Tuning a nanobody against the protein Q9C0Y8

The starting design is a 121-residue nanobody with no reliable placement on its target, the protein with UniProt accession Q9C0Y8. All structures and outcomes here are predicted, not measured.

Target sequence: MSASHPGILHEYTERLVAFELVGKSNVTLTSNVTRSLLLFVGGLGDGLLTVPYVQELVNPLDEIGWSIVQVQTQSSYIGWGTGSLKRDDEDLHKAVDYFLHIGGADFSTRKIVLMGHSTGSQNVLYYLTQSILPNYLIAGIAQAPVSDREAAYQFNGKEKTKELVDWVKAEYLDKGLGNDVLPRSKVENFFGEVPTSANRCIDLTDVRGNDDFFSSDLSADDFAKTFGNLKEISGSTAHSQLILLMSERDEFVSPSTDKAQLLNRFRESIRPTTSNSSLSGIIPGATHNVGPKSSPEALKWLINQLITALRSFIDQ

Starting nanobody: EVQLVESGGGLVQPGGSLRLSCAASGFTFSDYYMAWYRQAPGKGRELVARISSGGRTYYADSVKGRFTISRDNAKNTLYLQMNSLRPEDTAVYYCARGETYFSTGSEYDYWGQGTLVTVSS

The two are predicted to dock like this:
């Protein structure tokens, strides 16, 4: 459906943009009032306006003084195939820095929450674990934290995925060719038309690859290196929170995976323990992106959880 | 060259059964997600059922409990067993090769020519 969406397109660094959707109040992050933001990063193939629930968040967030901002990174759309979590993290830090320095009379009260959908969830967890966090980045929200590796096992087969990994290691990584784009004829059954580097393939499909945060066969020691390693917020008495929102009917999660048990394993690994939010949960009736095939209640539940979280952050 | 050739369509009375087949060639069949779509006259194509390379299945609500998708990787063949057929199942049925989890293109990249199923009193 074609539509116009009122908002502000921010160029947060050279040739990369973030789109702030405008709600009914017409207040934006550039207005001369205090306003907080939910910075949203999508998954593989996503870009501006591709995740269906984002538009539905505009007015509920506006009512409590929050803008939703969709970030484009170098990995947006088909750019992910030659990217990395590290490159994405560098882009996201530039976006956060930009929004800390625009608009408002008093930046000391602006709050930033980083939210990711699907592989954007890996972006969130990576961001929270790399270094002391910027002042005012008070939470990360991971919606549909799905294992890319286990999805590849489901869609392409475990043995075929292992064969791909072994081949890429032998023919590319062991030869120092990690940045080379893989020949399409060899990998199109995994990556279709998306140009994909050897490093990116391994990140997504190898056991303990750089994106492999959410696989159900990882150990508690594996989760301790990620969920157990959240960094402190610089100069703040508030602790960074991590909220995990799984989709109950996620089509990219194996039927053999007990989502409630897996969610509990993630949450039990979170350190510091004060970062383990009670607002984590399973979105009832939701598909992967909480799209139109979801139960009618799914979107309402998601909105309620997000509003509850964001209200709690205003008092901190 | 990727080819998908459907067969098994025909005329059947309500309550009857048919089994559709799709012979696949030109690619490694066992590596791909496969699906059946249908298109009734004057309507768009709709997903009927799909099956992953590992055997995970999905069914449209309108056919759950009546239709069964299956595959024989040794014979490079996709099947749709259709039981308790209804007049509203009348359509051209298409075999389709699926995109992967990581793909950003169309959901299905190759389609067969279709086989007509008519359910009539």
């Amino acid at each position: 459906m074609s539509a116009s969406h009122p908002g502000i397109l921010h160029e947060y660094t050279e040739r990369l943009v973030a789109f702030e959707l405008v709600g009914k109040s017409n207040v934006t992050l550039t207005s001369n009032v205090t306003r907080s933001l939910l910075l949203f990063v999508g998954g593989l193939g996503d870009g501006l306006l591709t995740v269906p629930y984002v538009q539905e968040l505009v007015n509920p967030l506006d009512e409590i003084g929050w803008s939703i901002v969709q970030v484009q990174t170098q990995s947006s759309y088909i750019g992910w195939g030659t990217g990395s979590l590290k490159r994405d993290d560098e882009d996201l830090h530039k976006a956060v820095d930009y929004f800390l320095h625009i608009g408002g009379a008093d930046f000391s009260t602006r709050k930033i929450v980083l939210m990711g959908h699907s592989t954007g969830s890996q972006n969130v967890l990576y961001y929270l674990t790399q270094s002391i966090l910027p002042n005012y980045l008070i939470a990360g929200i991971a919606q549909a934290p799905v294992s890319d590796r286990e999805a590849a096992y489901q869609f392409n087969g475990k043995e075929k995925t292992k064969e791909l990994v072994d081949w890429v290691k032998a023919e590319y990584l062991d030869k120092g060719l990690g940045n080379d784009v893989l020949p399409r004829s060899k990998v199109e059954n995994f990556f279709g038309e998306v140009p994909t580097s050897a490093n990116r393939c391994i990140d997504l499909t190898d056991v303990r690859g750089n994106d492999d945060f959410f696989s159900s066969d990882l150990s508690a020691d594996d989760f301790a290196k990620t969920f157990g390693n959240l960094k402190e917020i610089s100069g703040s008495t508030a602790h960074s929170q991590l909220i995990l929102l799984m989709s109950e009917r996620d089509e990219f999660v194996s039927p053999s995976t007990d989502k409630a048990q897996l969610l509990n394993r993630f949450r039990e690994s979170i350190r510091p323990t004060t970062s383990n939010s009670s607002l984590s949960g399973i979105i009832p009736g939701a598909t992967h992106n909480v799209g139109p095939k979801s139960s009618p209640e799914a979107l309402k539940w998601l909105i309620n959880q997000l509003i509850t979280a964001l209200r709690s952050f205003i008092d901190q | 060259e990727v080819q998908l050739v459907e067969s098994g369509g025909g005329l059947v009375q309500p309550g009857g059964s048919l089994r559709l087949s799709c012979a696949a060639s030109g690619f490694t069949f066992s590596d791909y997600y496969m699906a059946w779509y249908r298109q009734a006259p004057g309507k768009g194509r709709e997903l009927v059922a799909r099956i992953s390379s590992g055997g995970r299945t999905y069914y449209a609500d309108s056919v759950k409990g009546r239709f069964t998708i299956s595959r024989d990787n040794a014979k490079n063949t996709l099947y749709l067993q259709m039981n308790s057929l209804r007049p509203e199942d009348t359509a051209v049925y298409y075999c389709a090769r699926g995109e992967t989890y990581f793909s950003t293109g169309s959901e299905y990249d190759y389609w067969g020519q279709g086989t007509l199923v008519t359910v009539s009193s």

Residues are numbered sequentially along each chain. Each round mutates the parent sequence, the best nanobody so far.

Round 1. What do p.Ser53Glu and p.Gly54Leu in the CDR2 loop do alongside p.Phe102Ile and p.Ser103Leu in CDR3, where no contacts are yet defined?

Result: The variant ranks as poorly as the start and is dropped. Its placement remains uncertain.

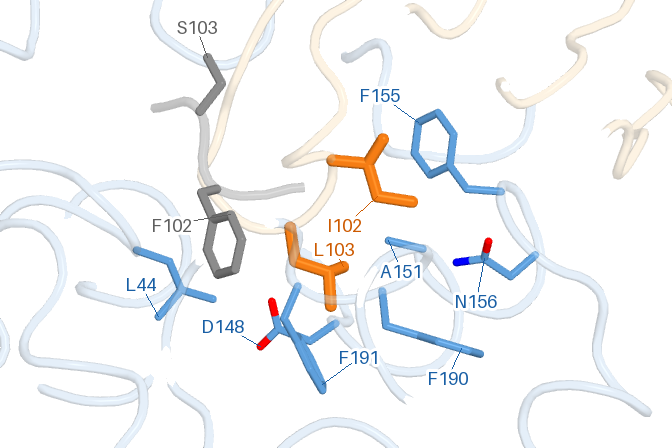
Mutations p.Phe102Ile and p.Ser103Leu near target Leu44 and Phe191, the old binder overlaid on the new pose, with old side chains gray, new ones orange and target residues blue. Only one of the repeated predictions is pictured each time, with dashes for its possible hydrogen bonds; the discussion ignores those that don't recur across predictions.

Round 2. How does the same unplaced parent respond to p.Ser53Arg and p.Arg56Leu in CDR2 with p.Thr100Ile in CDR3?

Result: It ranks no better and still finds no dependable position, so the start remains the parent.

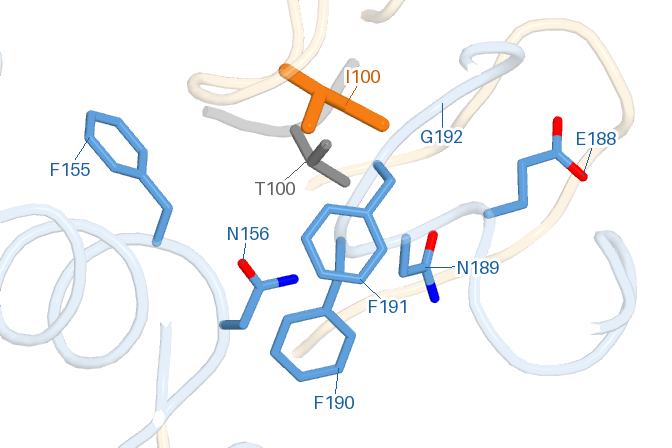
Mutation p.Thr100Ile with target Phe155, Phe190 and Phe191.

Round 3. What about p.Glu99Thr, p.Thr100Phe, p.Tyr101Ser and p.Thr104Lys, all at CDR3 residues without settled partners?

Result: This is a far better predicted binder and becomes the parent sequence. Phe100 lies against target Ala151, Ala152, Phe155 and Phe252, and Ser101 against target Phe191. Lys104 grazes target Phe252, while Thr99 has no consistent partner. An aromatic ring plausibly suits this nonpolar, largely helical patch, though no single mutation can be credited.

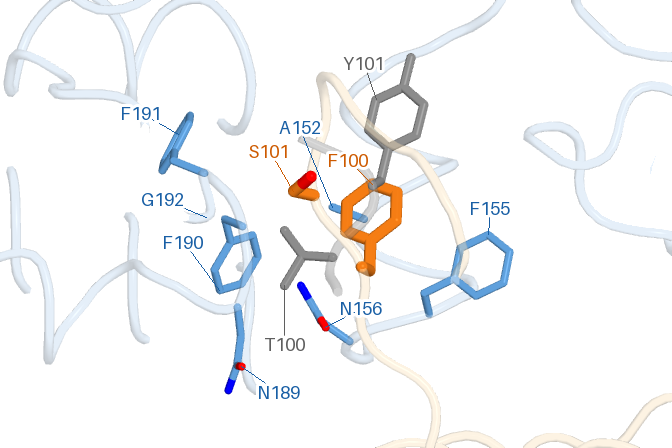
Mutations p.Thr100Phe and p.Tyr101Ser with target Ala152, Phe155 and Phe191.

Round 4. Binder Phe102 nestles among target Leu44, Asp148, Ala152, Phe190, Phe191, Leu204 and Thr205, sharing a backbone hydrogen bond with Phe190. What does p.Phe102Arg do?

Result: Predicted affinity decreases sharply, and the mutation is discarded. The nanobody loses its defined position, probably because this mostly hydrophobic pocket accommodates a charge poorly, despite target Asp148.

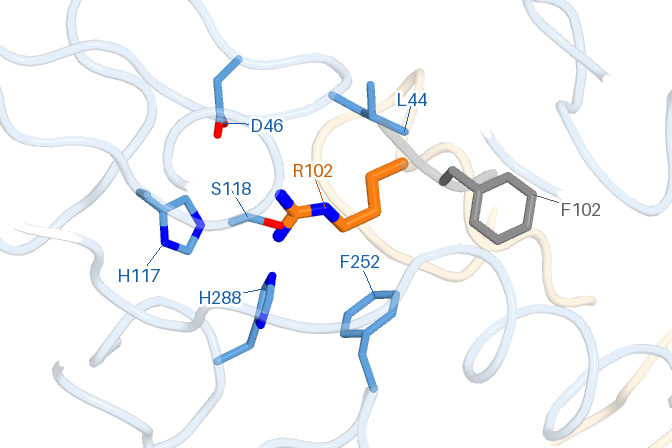
Mutation p.Phe102Arg with target Leu44, Asp46 and Phe252, the old binder overlaid on the new pose.

Round 5. Binder Phe100 covers the patch around target Ala151, and Ser103 meets target Leu44 and Trp80. What follows from p.Phe100Tyr with p.Ser103Leu?

Result: The pair ranks far worse and is rejected. No reliable placement remains. Burying the tyrosine hydroxyl may be costly, but the branched leucine could also be responsible.

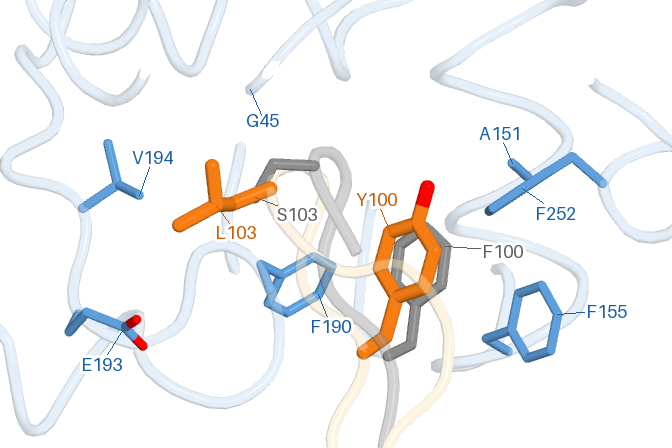
Mutations p.Phe100Tyr and p.Ser103Leu with target Gly45, Ala151 and Phe155.

Round 6. Binder Arg56 and Thr99 lack steady partners, Phe102 fills the pocket, and Ser103 touches target Leu44 and Trp80. How do p.Arg56Asp, p.Thr99Arg, p.Phe102Met and p.Ser103Tyr fare?

Result: Together they are predicted to stabilize the complex, and all are carried forward. Asp56 hydrogen-bonds to the backbone of target Lys158, while Arg99 stays free. Met102 keeps the backbone bond and contacts target Asp148, Phe191, Leu204 and Thr205. Tyr103 spreads over target Leu44, Gly45, Trp80, Phe191 and Val194. Binder Ser30 gains a backbone hydrogen bond to target Lys160, though Phe100 leaves target Phe252. The added polar bonds and broader packing may both contribute.

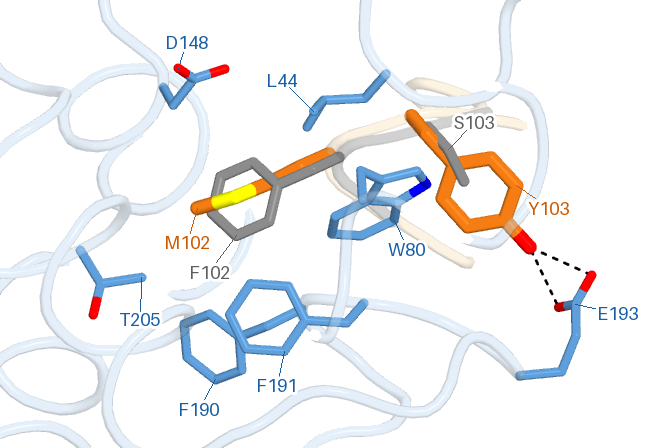
Mutations p.Phe102Met and p.Ser103Tyr with target Trp80, Asp148 and Phe191.

Round 7. Binder Gly54 bonds backbone to backbone with target Asn156, and Ser101 rests on target Phe191. What happens with p.Gly54His and p.Ser101Phe?

Result: The variant is a far poorer predicted binder and is set aside. His54 meets target Gly157 and Glu159, and Phe101 meets target Gly192. Binder Ser30 and Ser53 lose hydrogen bonds, and Phe100 trades target Ala152 for Phe252. Bulk at either mutated site may push the loops out of place.

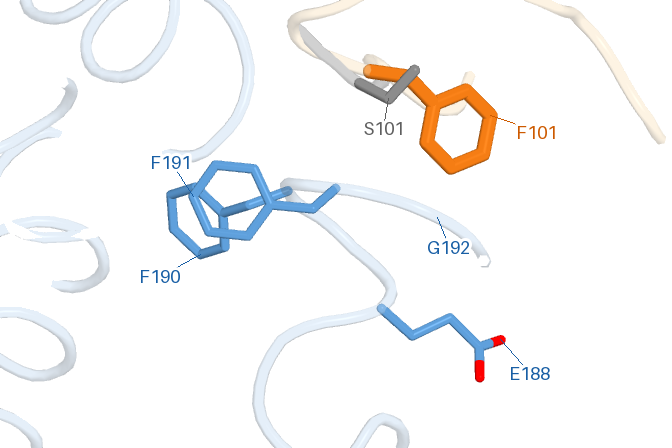
Mutation p.Ser101Phe with target Phe190, Phe191 and Gly192.

Round 8. Binder Tyr103 lies across the surface around target Leu44 and Trp80. What is the effect of p.Tyr103Trp?

Result: Predicted affinity is essentially unchanged, so tyrosine stays. Trp103 covers similar ground and hydrogen-bonds to the backbone of target Phe191 instead of packing against that residue, apparently an even exchange.

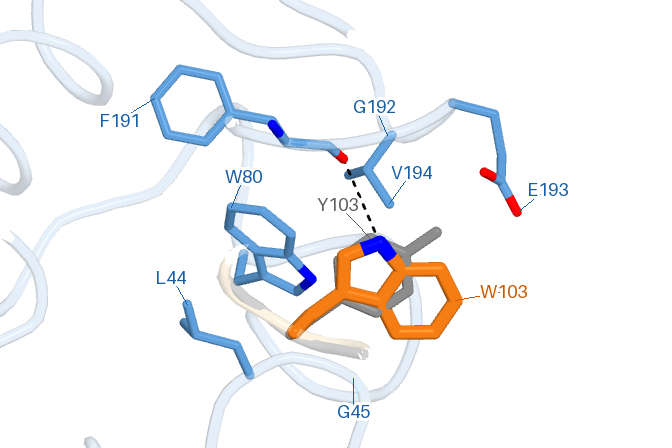
Mutation p.Tyr103Trp with target Leu44, Trp80 and Phe191.

Round 9. With binder Arg99 free, Tyr103 broadly packed and Lys104 skimming target Phe252, what comes of p.Arg99Val, p.Tyr103Ala and p.Lys104Arg?

Result: The design ranks about level, and the parent stands. Val99 is unengaged, Arg104 skims the same residue, and Ala103 still reaches target Leu44 and Trp80. Binder Ser53 gains a hydrogen bond to target Lys160, while Tyr58 leaves target Pro255. The ring at position 103 seems dispensable.

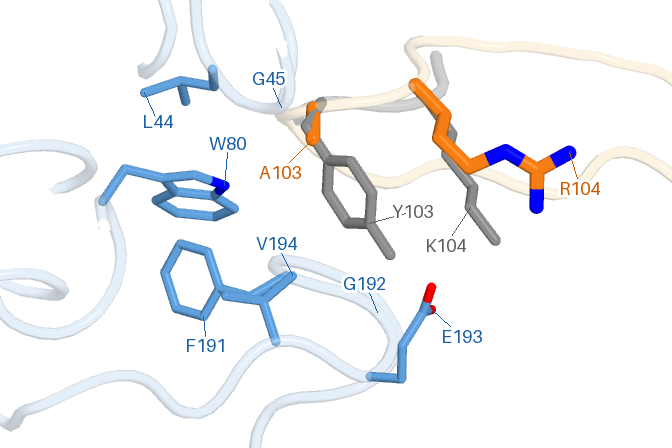
Mutations p.Tyr103Ala and p.Lys104Arg with target Leu44, Trp80 and Glu193.

Round 10. Binder Arg50 hydrogen-bonds to target Gln154 and leans on it and Phe155, Asp56 holds the target Lys158 backbone, and Lys104 brushes target Phe252. What do p.Arg50Tyr, p.Asp56Glu and p.Lys104Arg bring?

Result: Predicted affinity hardly moves, and none is kept. Tyr50 reproduces the arginine's contacts, while Glu56 only brushes target Lys158 and nearby residues. Arg104 forms a salt bridge with target Glu193 and Phe100 regains target Phe252, but Arg99 approaches the like-charged target Arg184. Gains and losses may cancel.

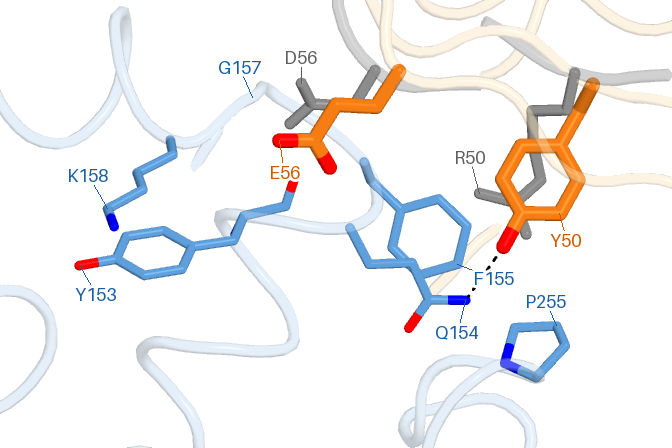
Mutations p.Arg50Tyr and p.Asp56Glu with target Gln154, Phe155 and Lys158.

Round 11. Binder Ser30 and Asp56 bond to target Lys160 and Lys158 respectively, Met102 occupies the pocket, and Tyr103 covers the target Trp80 surface. How do p.Ser30Asp, p.Asp56Glu, p.Met102Leu and p.Tyr103Ser compare?

Result: The combination ranks slightly better and becomes the parent sequence. Asp30 and Glu56 preserve those hydrogen bonds. Leu102 contacts target Asp148, Phe191 and Leu204 and retains the backbone bond to Phe190, while Ser103 touches just target Leu44 and Trp80. Extra negative charge near the lysines might help, but the contacts do not clearly explain the gain.

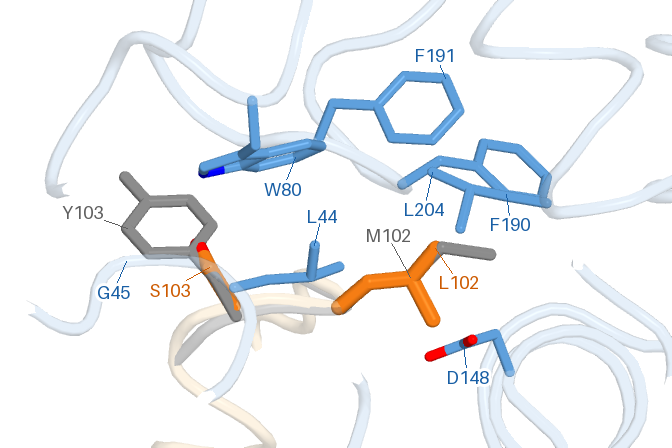
Mutations p.Met102Leu and p.Tyr103Ser with target Trp80, Phe191 and Leu204.

Round 12. Binder Glu56 accepts a hydrogen bond from the target Lys158 backbone. What does p.Glu56Lys change?

Result: It is predicted to destabilize the complex, so glutamate stays. Lys56 merely grazes target Ser254 and Ser256. Binder Asp30 loses its hydrogen bond and Ser52 and Ser53 lose packing, although Tyr58 gains target Gln154. Lysine cannot accept the bond and may be repelled by the target's lysines.

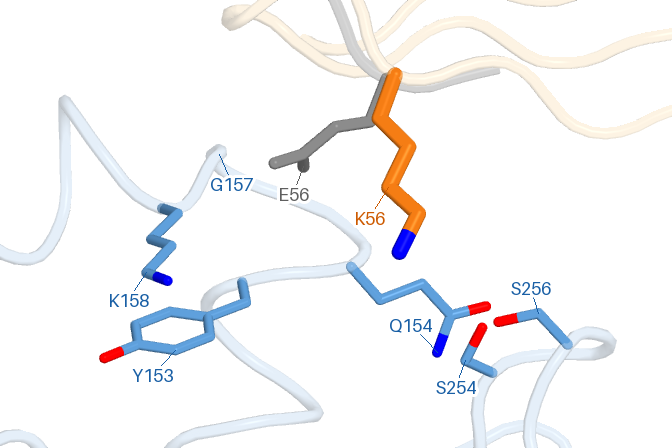
Mutation p.Glu56Lys with target Lys158, Ser254 and Ser256.

Round 13. Binder Ser103 sits against target Leu44 and Trp80. How does p.Ser103Gln perform?

Result: It ranks about the same and is not adopted. Gln103 adds contact with target Gly45 and a hydrogen bond to target Trp80, which may only repay the cost of shedding water.

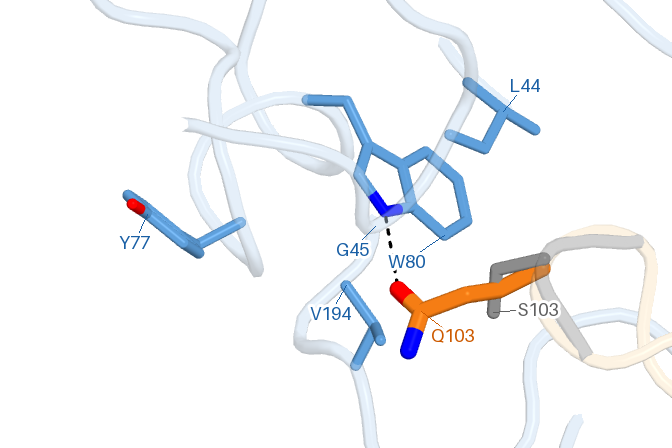
Mutation p.Ser103Gln with target Leu44, Gly45 and Trp80.

Round 14. What if p.Ser103Gln is joined by p.Arg99Ile, replacing an arginine that now lightly touches target Glu188?

Result: This is a comparable predicted binder, leaving the parent in place. Gln103 repeats its contacts, and Ile99 finds no lasting partner. Binder Tyr58 gains target Gln154 and Ser254, and Asp61 forms a salt bridge with target Arg249, but Asp31 loses its backbone bond to target Asn189. These shifts may offset one another.

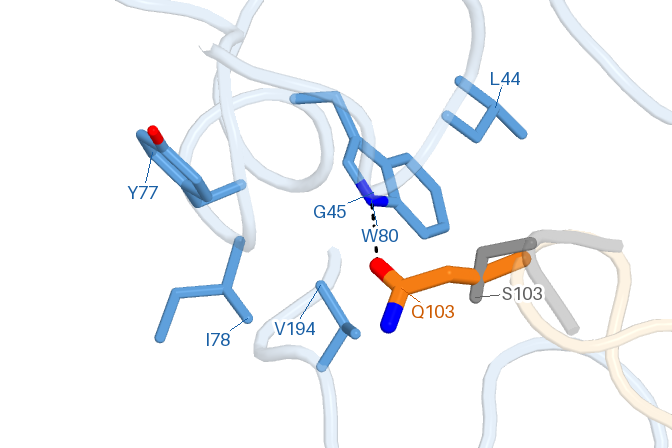
Mutation p.Ser103Gln with target Leu44, Tyr77 and Trp80.

Round 15. Binder Arg99 and Lys104 make glancing contact with target Glu188 and Phe252 respectively. What about p.Arg99Val with p.Lys104Arg?

Result: Predicted affinity holds roughly steady, and the parent is retained. Val99 has no regular partner and Arg104 only grazes target Phe252, suggesting that both positions are peripheral.

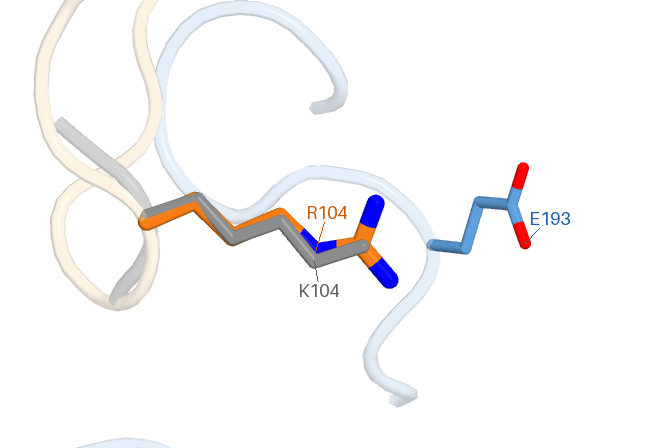
Mutation p.Lys104Arg with target Glu193.

The best design comes from round 11. It ranks far better than the start, with a moderately confident predicted interface, and carries p.Ser30Asp, p.Arg56Glu, p.Glu99Arg, p.Thr100Phe, p.Tyr101Ser, p.Phe102Leu and p.Thr104Lys.

Final nanobody: EVQLVESGGGLVQPGGSLRLSCAASGFTFDDYYMAWYRQAPGKGRELVARISSGGETYYADSVKGRFTISRDNAKNTLYLQMNSLRPEDTAVYYCARGRFSLSKGSEYDYWGQGTLVTVSS

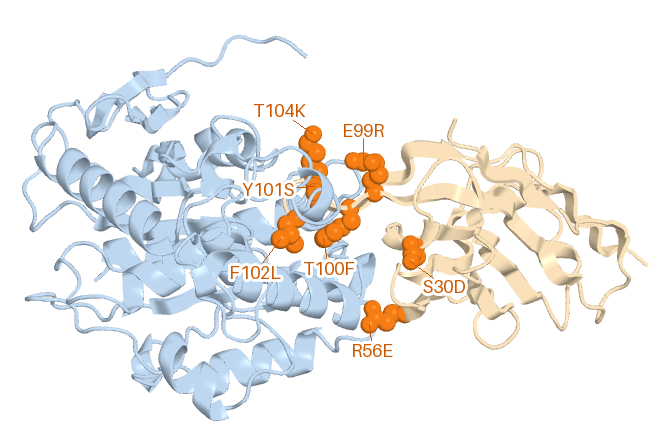
The final complex, with the target pale blue, the binder pale orange and side chains that differ from the start as orange spheres.

What does this target want from a binder? The predictions favor a hydrophobic CDR3 core: Phe100 against target Ala151, Ala152 and Phe155, a small Ser101 on target Phe191, and leucine, methionine or phenylalanine at 102, its backbone bonded to target Phe190. Binder Tyr33, Arg50, Ser52 and Ser106 further surround target Phe155. At the rim, the predictions favor hydrogen bonds from CDR1 and CDR2, including an acidic residue at 56 facing target Lys158.

Binder positions 99, 103 and 104 tolerate several side chains, and extra contacts there bring no clear predicted benefit. The changes to avoid are arginine at 102 and lysine at 56, along with two pairings whose members are not tested separately: Tyr100 with Leu103, and His54 with Phe101.